# Reading a nanobody interface on a bacterial transglycosylase

The target is a bacterial transglycosylase, or possibly one domain of it, and the binder is a nanobody.

Target sequence: MSKILAACLMLAAQTYSVPPAVMLGILQVEGGNVGQQVKNTNGTYDLGPMQINTIWIPQLADYWGVDNGTAARWVRDDACTNMGVAAWILRGHIDQSGSLSTAIAHYHSKTPSKGYGYRAKVVESMRKNGLIKSASR

Starting nanobody: QLQLVESGGGLVQAGGSLRLSCTASGRAKTMGWFRQGPGKEREFVALIITRVGDTYYADSVKGRFTISRDNAKNTLYLQMNSLKSEDTAVYYCAAAPPLTMNAELFLYWGKGTRVTVSS

Backbone model:
Amino acid sequence: MSKILAACLMLAAQTYSVPPAVMLGILQVEGGNVGQQVKNTNGTYDLGPMQINTIWIPQLADYWGVDNGTAARWVRDDACTNMGVAAWILRGHIDQSGSLSTAIAHYHSKTPSKGYGYRAKVVESMRKNGLIKSASR
Amino acid sequence: QLQLVESGGGLVQAGGSLRLSCTASGRAKTMGWFRQGPGKEREFVALIITRVGDTYYADSVKGRFTISRDNAKNTLYLQMNSLKSEDTAVYYCAAAPPLTMNAELFLYWGKGTRVTVSS
């Protein structure tokens, strides 16, 4: 992970009051890169390091006062913008559900079978990288 | 749609101090100061992440310049101390809607205020 990406991750986590370890776990599971655009079967795209889905772009464009194309390019191509949007999304899920654990699942999908599997991957990534304590044995 | 108006520029002797102000008509996640010296490209000076107050400085100004913001007045400041002749430039207030450290995302710019540092 580049020094700029790491700094943006920490700043985003601080800005939206989400745990940096969770942000790092999500980054490891998503495995995206700055500039990356991945097409989904439903016609949307996932953008950049945190794989931000384009369903968020109209709202972000309106909030930022730019067109959708500009918002998408910023999210895809700018490390801090991408990390900031990811933290903003996660904070929204935390506020909605009242639970960080639920929010991690919802970051990927509100469909339980998909979201819970994703959360398990995120938590495992955090344990592997020493970001949380090992699960009890 | 975000308007930025700088003030406070002027002529100052080397070693002196000057405070620049920038009034903003709206909100942005990242605000900063840039400058353009004679015959030079525009360069980064300082930025602040408005929500949390974190600040970042170009190496050439660390320890001498302080960026700050008054949320109630929606006003950005640059306190410039221990001024040097190489600080002579037009200083621009700028704002980026998203969280960023990339100057290219700073969409909104003031017209600039001139600072001249005489020896």

The site is mostly helical. The target's Leu11, Ala12, Gln14 and Thr15 form one side, its aromatic Tyr63, Trp64 and Trp74 form another, and its Cys80, Thr81 and loop residue Asp78 lie nearby. Numbering runs sequentially along each chain and follows no antibody scheme.

All structures here are computed models, and all binding outcomes are predicted from them rather than measured. Each mutant is built on the best design so far and compared with it.

## 1. p.Thr100Leu, p.Met101Tyr and p.Leu105His

The binder's Thr100 hydrogen-bonds to target Asp78, Met101 rests on target Cys80, and Leu105 lies against target Trp74 and Asp78. What happens when they become leucine, tyrosine and histidine?

Prediction: The mutant is far inferior by the score, and the model cannot place it reliably. Leucine cannot make threonine's side-chain hydrogen bond, but any of the three replacements could be responsible.

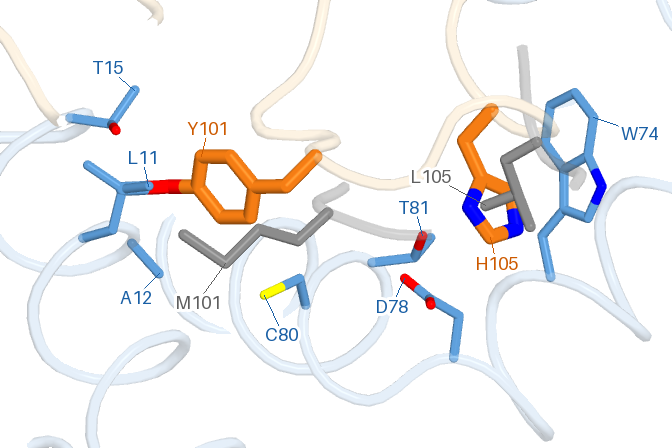
The p.Leu105His and p.Met101Tyr replacements near target Trp74, Asp78 and Cys80, with old side chains gray, new ones orange and target residues blue. Here and below, any dashes link polar atoms that lie close in one sampled model; the text goes by what most predictions agree on, which may be fewer bonds.

## 2. p.Ile49Arg

Binder Ile49 makes a nonpolar contact with target Leu11. How does a long, charged arginine fare there?

Prediction: By the score, it is far inferior to the start. No trustworthy binding pose emerges, plausibly because a charge is costly to bury against leucine.

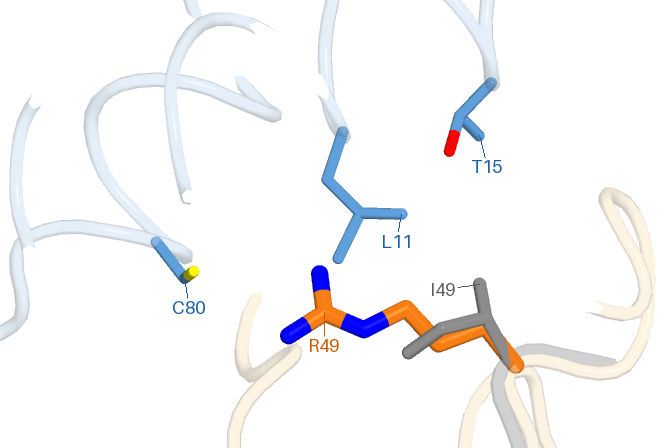
The p.Ile49Arg mutant laid onto the earlier design's pose, near target Leu11, Thr15 and Cys80.

## 3. p.Thr100Gln

Binder Thr100 offers its hydroxyl to target Asp78. Can glutamine, also a hydrogen-bond donor, take over?

Prediction: This mutant proves far inferior by the score, and its position on the target is uncertain. Glutamine's longer reach may misplace the donor, which suggests that geometry matters here as well as polarity.

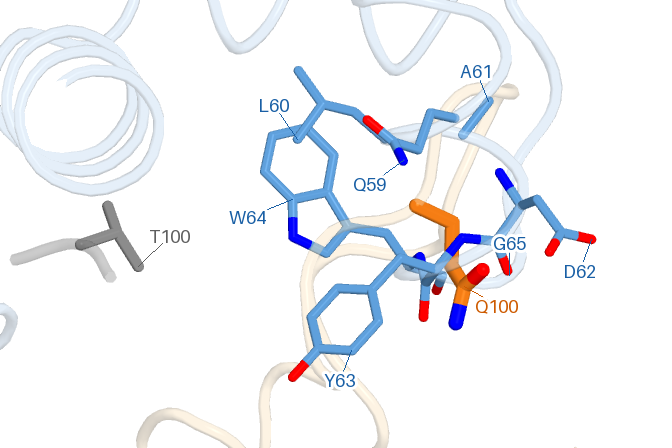
The p.Thr100Gln mutant superimposed on the earlier design's pose, with target residues Gln59 through Gly65.

## 4. p.Ile49Leu

What if binder Ile49, against target Leu11, becomes leucine, which has the same size but different branching?

Prediction: Leucine is inferior by the score and yields no dependable pose. It costs less than arginine, so nonpolar character probably helps, with isoleucine's shape adding something further.

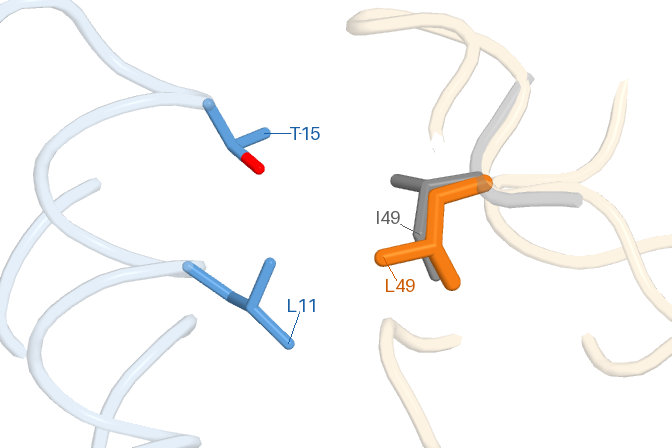
The p.Ile49Leu replacement beside target Leu11 and Thr15.

## 5. p.Ile49Thr, p.Pro97Thr and p.Leu105Lys

In the binder, Ile49 touches target Leu11, Pro97 meets target Trp64 and Trp74, and Leu105 contacts target Trp74 and Asp78. What do two threonines and a lysine do in their places?

Prediction: Together they are far inferior by the score, leaving the complex unresolved. Setting polar groups against largely nonpolar surfaces is a likely cause, though the individual effects cannot be separated.

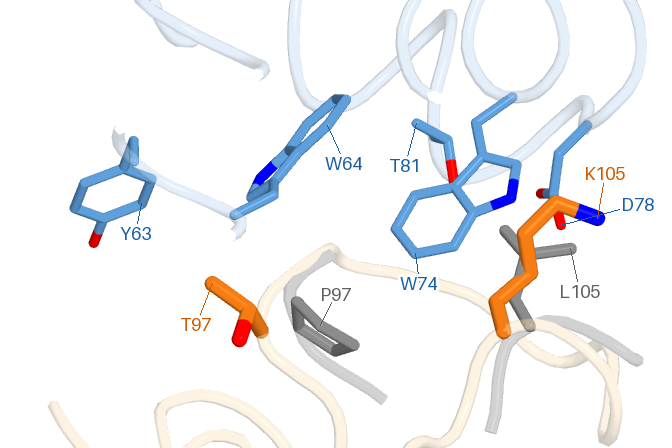
The p.Leu105Lys and p.Pro97Thr replacements with target Trp64, Trp74 and Asp78.

## 6. p.Pro98Tyr

Binder Pro98 sits among target Trp64, Trp74 and Thr81. How does tyrosine's ring compare with proline's?

Prediction: Tyrosine comes out far inferior by the score, with no convincing placement on the target. Proline is compact and restrains the backbone, so tyrosine may crowd the tryptophans or loosen the binder's loop.

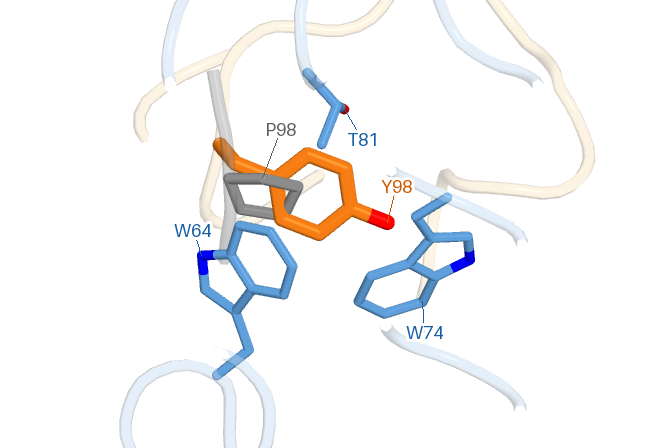
The p.Pro98Tyr replacement among target Trp64, Trp74 and Thr81.

## 7. p.Tyr108Arg

Binder Tyr108 only grazes target Trp64. What follows from putting arginine there?

Prediction: The result is far inferior by the score, so the start remains the best design so far. The mutant has no reliable pose, and the faint original contact does not explain so large a drop.

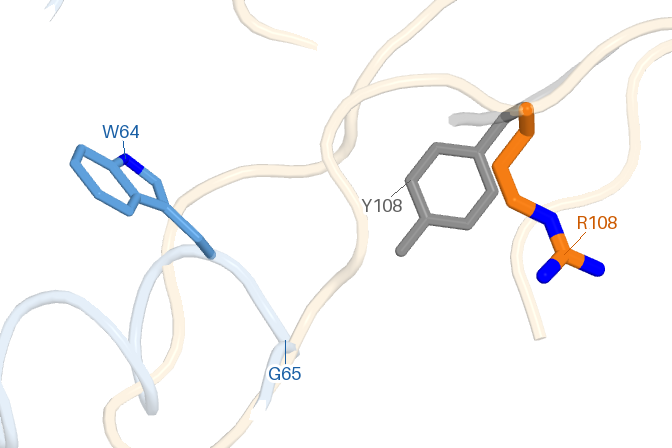
The p.Tyr108Arg mutant overlaid on the earlier design's pose, near target Trp64 and Gly65.

## 8. p.Asp54Val, p.Leu99Phe and p.Leu107Ala

Binder Asp54 touches target Leu11, and binder Leu107 touches target Trp74. Binder Leu99 lies on target Leu11 and Ala12 while its backbone hydrogen-bonds to target Thr81. What comes of valine at 54, phenylalanine at 99 and alanine at 107?

Prediction: This combination is far superior by the score, and all three replacements are carried forward. Val54 meets target Gln14, while Phe99 keeps leucine's contacts and adds target Cys80. Ala107 has no lasting contact, and binder Pro98 leaves target Thr81. Removing a charge beside target Leu11 or filling more space at 99 could explain the gain, but neither is tested alone.

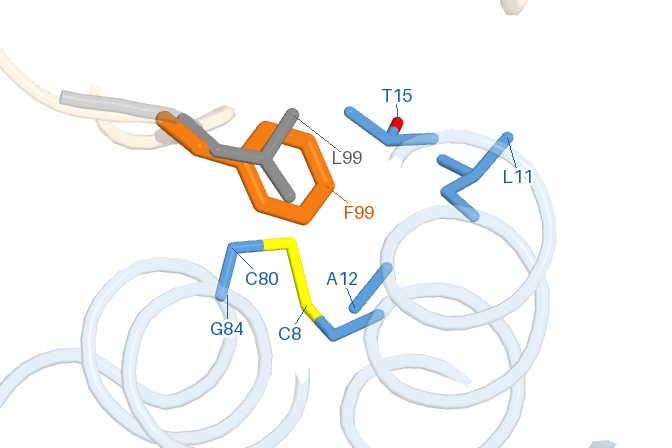
The p.Leu99Phe replacement near target Leu11, Ala12 and Cys80.

## 9. p.Arg51Lys

Binder Arg51 touches target Thr15 in the starting design but has no stable contact in the best design so far. Is lysine, with the same charge, interchangeable with it?

Prediction: Lysine is inferior by the score. It also lacks a stable partner on the target, so the contacts leave the difference unexplained.

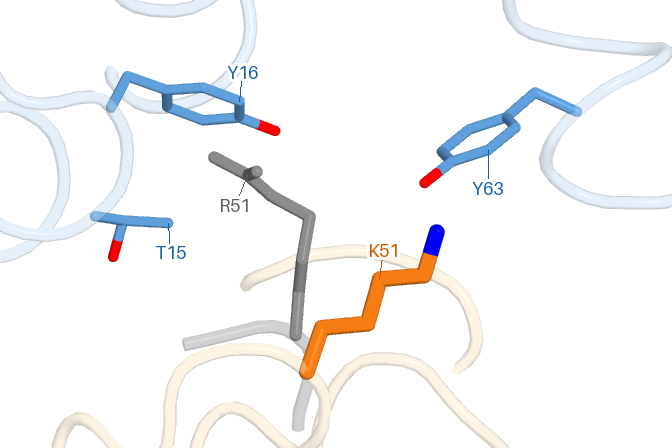
The p.Arg51Lys replacement with target Thr15, Tyr16 and Tyr63.

## 10. p.Val52Leu

Binder Val52 now rests against target Thr15. What is the effect of leucine, one carbon larger?

Prediction: By the score, the mutant is far inferior, and the model settles on no clear pose. The space beside this target helix may suit only a short side chain.

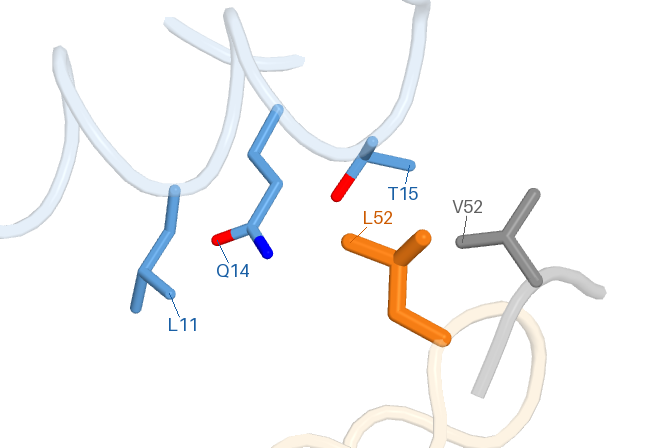
The p.Val52Leu replacement alongside target Leu11, Gln14 and Thr15.

## 11. p.Thr55Asn

Binder Thr55 just brushes target Leu11. Does exchanging it for asparagine, another small polar residue, matter?

Prediction: Asparagine is far inferior by the score, although it brushes Leu11 too. The contacts offer no explanation. Threonine's preference for extended strands may help support the binder's own structure.

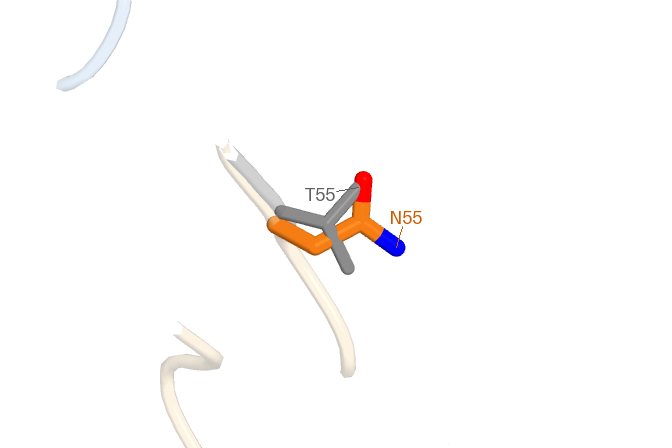
The p.Thr55Asn replacement, with no target residue close enough to draw.

## 12. p.Ala107Leu

Binder Ala107 makes no consistent contact with the target. What happens when it returns to the starting leucine?

Prediction: The mutant is superior by the score and becomes the best design so far. Leu107 again reaches target Trp74, and binder Phe99 gains target Cys8. Leucine probably covers tryptophan surface that alanine cannot reach. This also implies that the gain in mutant 8 comes from Val54, Phe99 or both.

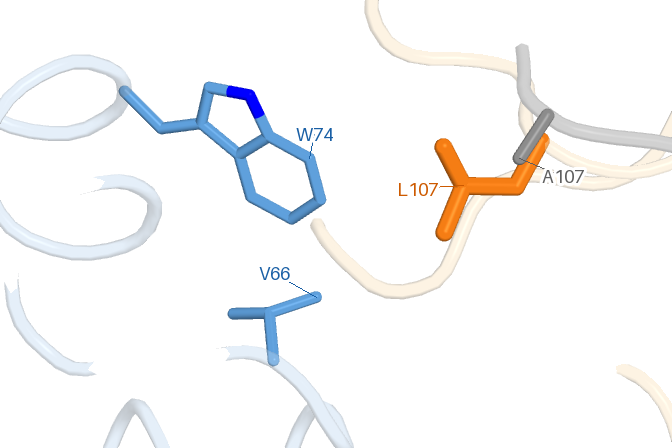
The p.Ala107Leu replacement beside target Val66 and Trp74.

## 13. p.Asn102Phe

Binder Asn102 has only a glancing contact with target Asp78. How does a larger, nonpolar phenylalanine do?

Prediction: It is far inferior by the score. Phe102 lies against target Ile4 and Asp78, while binder Phe99 trades target Cys8 for Gly84. The ring may shield Asp78's charge from water without offering a hydrogen bond, so added contact need not be favorable.

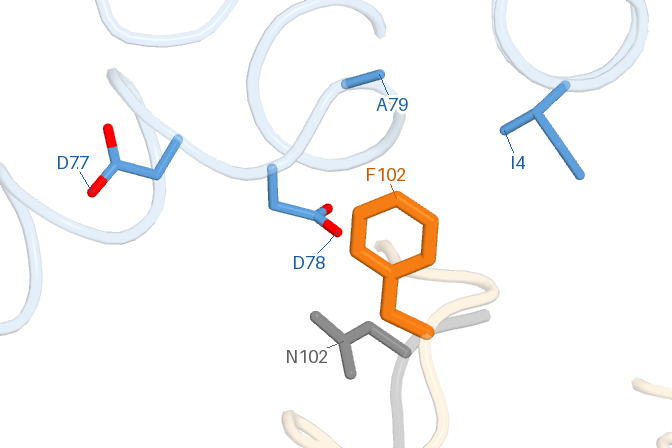
The p.Asn102Phe replacement near target Ile4 and Asp78.

## 14. p.Leu105Phe

Binder Leu105 lies against target Trp74 and Asp78. What does an aromatic phenylalanine do beside them?

Prediction: The replacement leaves the design far inferior by the score. Phe105 keeps both partners, and binder Phe99 loses target Cys8. These small changes hardly explain the drop, though the rigid ring may fit less comfortably than leucine.

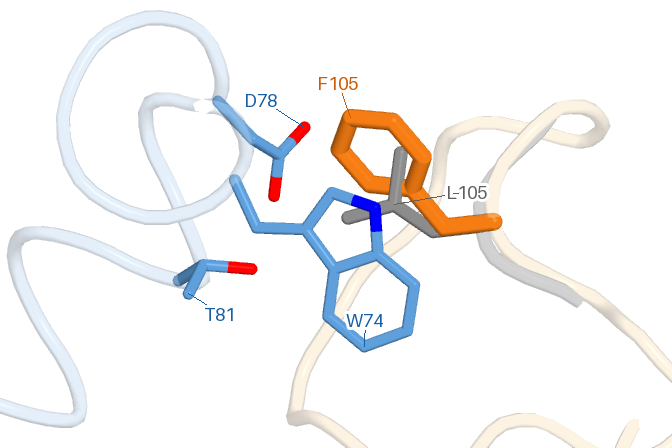
The p.Leu105Phe replacement with target Trp74, Asp78 and Thr81.

## 15. p.Pro97Met

Binder Pro97 touches both Trp64 and Trp74 of the target. Can flexible methionine stand in for it?

Prediction: The two are about level by the score, and proline stays. Met97 contacts only Trp64, which suggests that another nonpolar side chain can serve here without touching both rings.

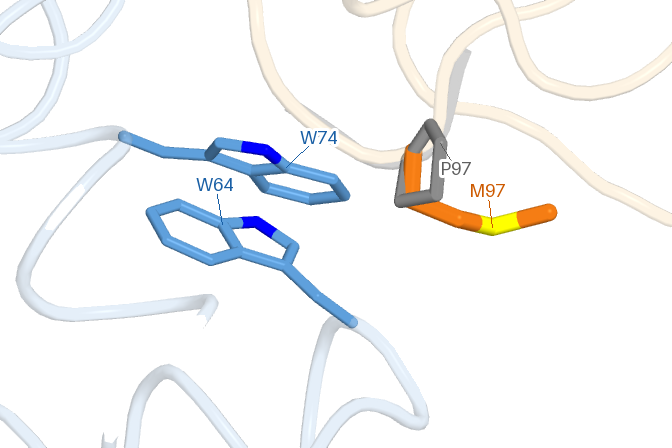
The p.Pro97Met replacement beside target Trp64 and Trp74.

## 16. p.Phe106Tyr

Binder Phe106 has no persistent contact with the target. What does adding a hydroxyl to make tyrosine change?

Prediction: Superior by the score, this mutant becomes the best design so far. Tyr106 has no persistent contact either. In this comparison binder Phe99 gains target Gly84 but loses target Cys8 and its backbone hydrogen bonds to target Thr81. The contacts do not account for the gain, which may come indirectly from the loop's shape.

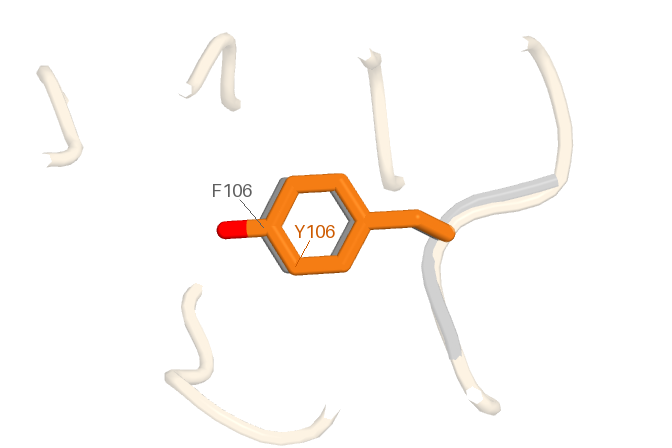
The p.Phe106Tyr replacement, with no target residue near enough to appear.

## 17. p.Phe99Tyr

Binder Phe99 nestles among target Leu11, Ala12, Cys80 and Gly84. How does a change to tyrosine play out here?

Prediction: Tyrosine is inferior by the score. It shifts to target Thr15 and Tyr16, hydrogen-bonding to Tyr16 and, backbone to backbone, to target Thr81. Binder Ile49 gains target Leu11, while binder Met101 loses target Cys80. The hydroxyl may draw the ring out of its nonpolar seat to find a partner.

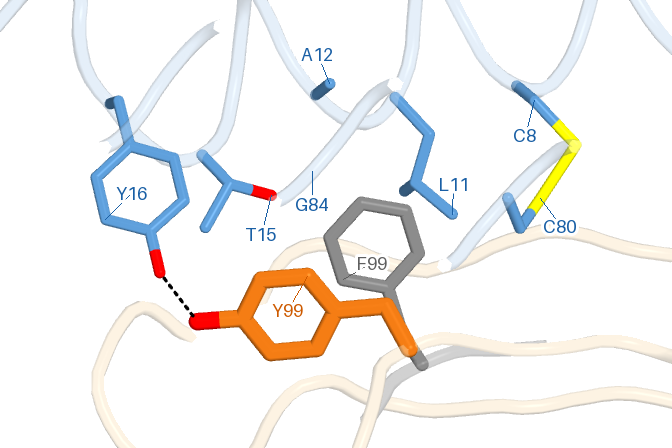
The p.Phe99Tyr replacement among target Leu11, Thr15, Tyr16 and Cys80.

## 18. p.Phe99Gln

What if binder Phe99, still against target Leu11, Ala12, Cys80 and Gly84, becomes a slimmer, polar glutamine?

Prediction: By the score there is little to choose between them, and phenylalanine is kept. Gln99 touches target Leu11 and Gly84, and its backbone bonds to that of target Thr81. Binder Leu47 gains target Leu11, while binder Ile49, Tyr56 and Met101 lose target Thr15, Leu11 and Cys80, respectively. Flexible glutamine may adapt where tyrosine cannot, so a ring appears optional.

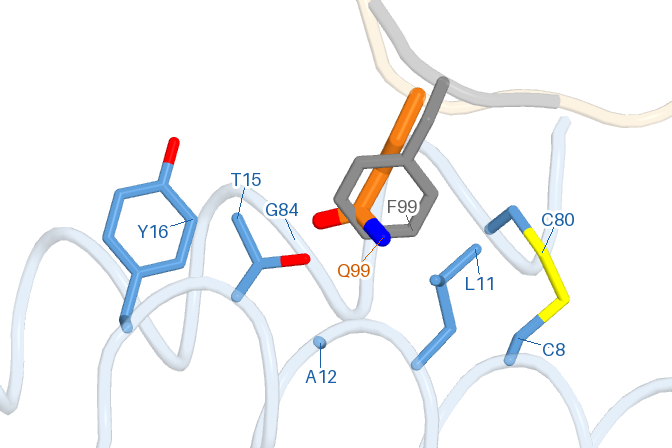
The p.Phe99Gln replacement among target Leu11, Ala12, Cys80 and Gly84.

## What this target wants from a binder

The best design overall is mutant 16, which carries p.Asp54Val, p.Leu99Phe and p.Phe106Tyr. It is far superior to the start by the score, and its interface is modeled with confidence.

Final sequence: QLQLVESGGGLVQAGGSLRLSCTASGRAKTMGWFRQGPGKEREFVALIITRVGVTYYADSVKGRFTISRDNAKNTLYLQMNSLKSEDTAVYYCAAAPPFTMNAELYLYWGKGTRVTVSS

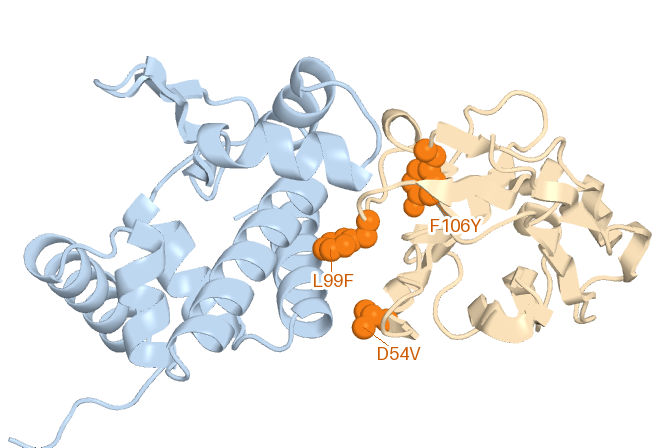
The whole final complex, with the target pale blue, the binder pale orange and side chains that differ from the start as orange spheres.

The predictions favor a binder loop that covers the target's tryptophans with nonpolar side chains of modest size. Binder Pro97 and Pro98 meet target Trp64 and Trp74, and binder Leu105 and Leu107 add to the cover on Trp74. Methionine is tolerated at 97, but tyrosine at 98, phenylalanine at 105 and alanine at 107 are disfavored.

In the same loop, binder Phe99 sits among target Leu11, Ala12, Cys80 and Gly84, with binder Met101 also on Cys80. Glutamine does about as well at 99, whereas tyrosine does worse. Near target Asp78, the predictions prefer the binder's small polar Thr100 and Asn102 to a longer donor at 100 or phenylalanine at 102.

Along the target helix bearing Leu11, Gln14 and Thr15, the favored design uses compact, branched Ile49, Val52 and Val54, although Val54 is never tested alone. Binder Tyr56 lies on target Ala7 and Leu11, and binder Arg51 hydrogen-bonds to the backbone of target Thr15 in the final model. Arginine at 49 is predicted to hurt binding, as are even the conservative changes to leucine at 49 or 52 and lysine at 51.

At the margins, the predictions favor the binder's Thr55, Tyr106 and Tyr108. They touch the target little or not at all, so a lack of contact is no assurance that a position can be changed freely.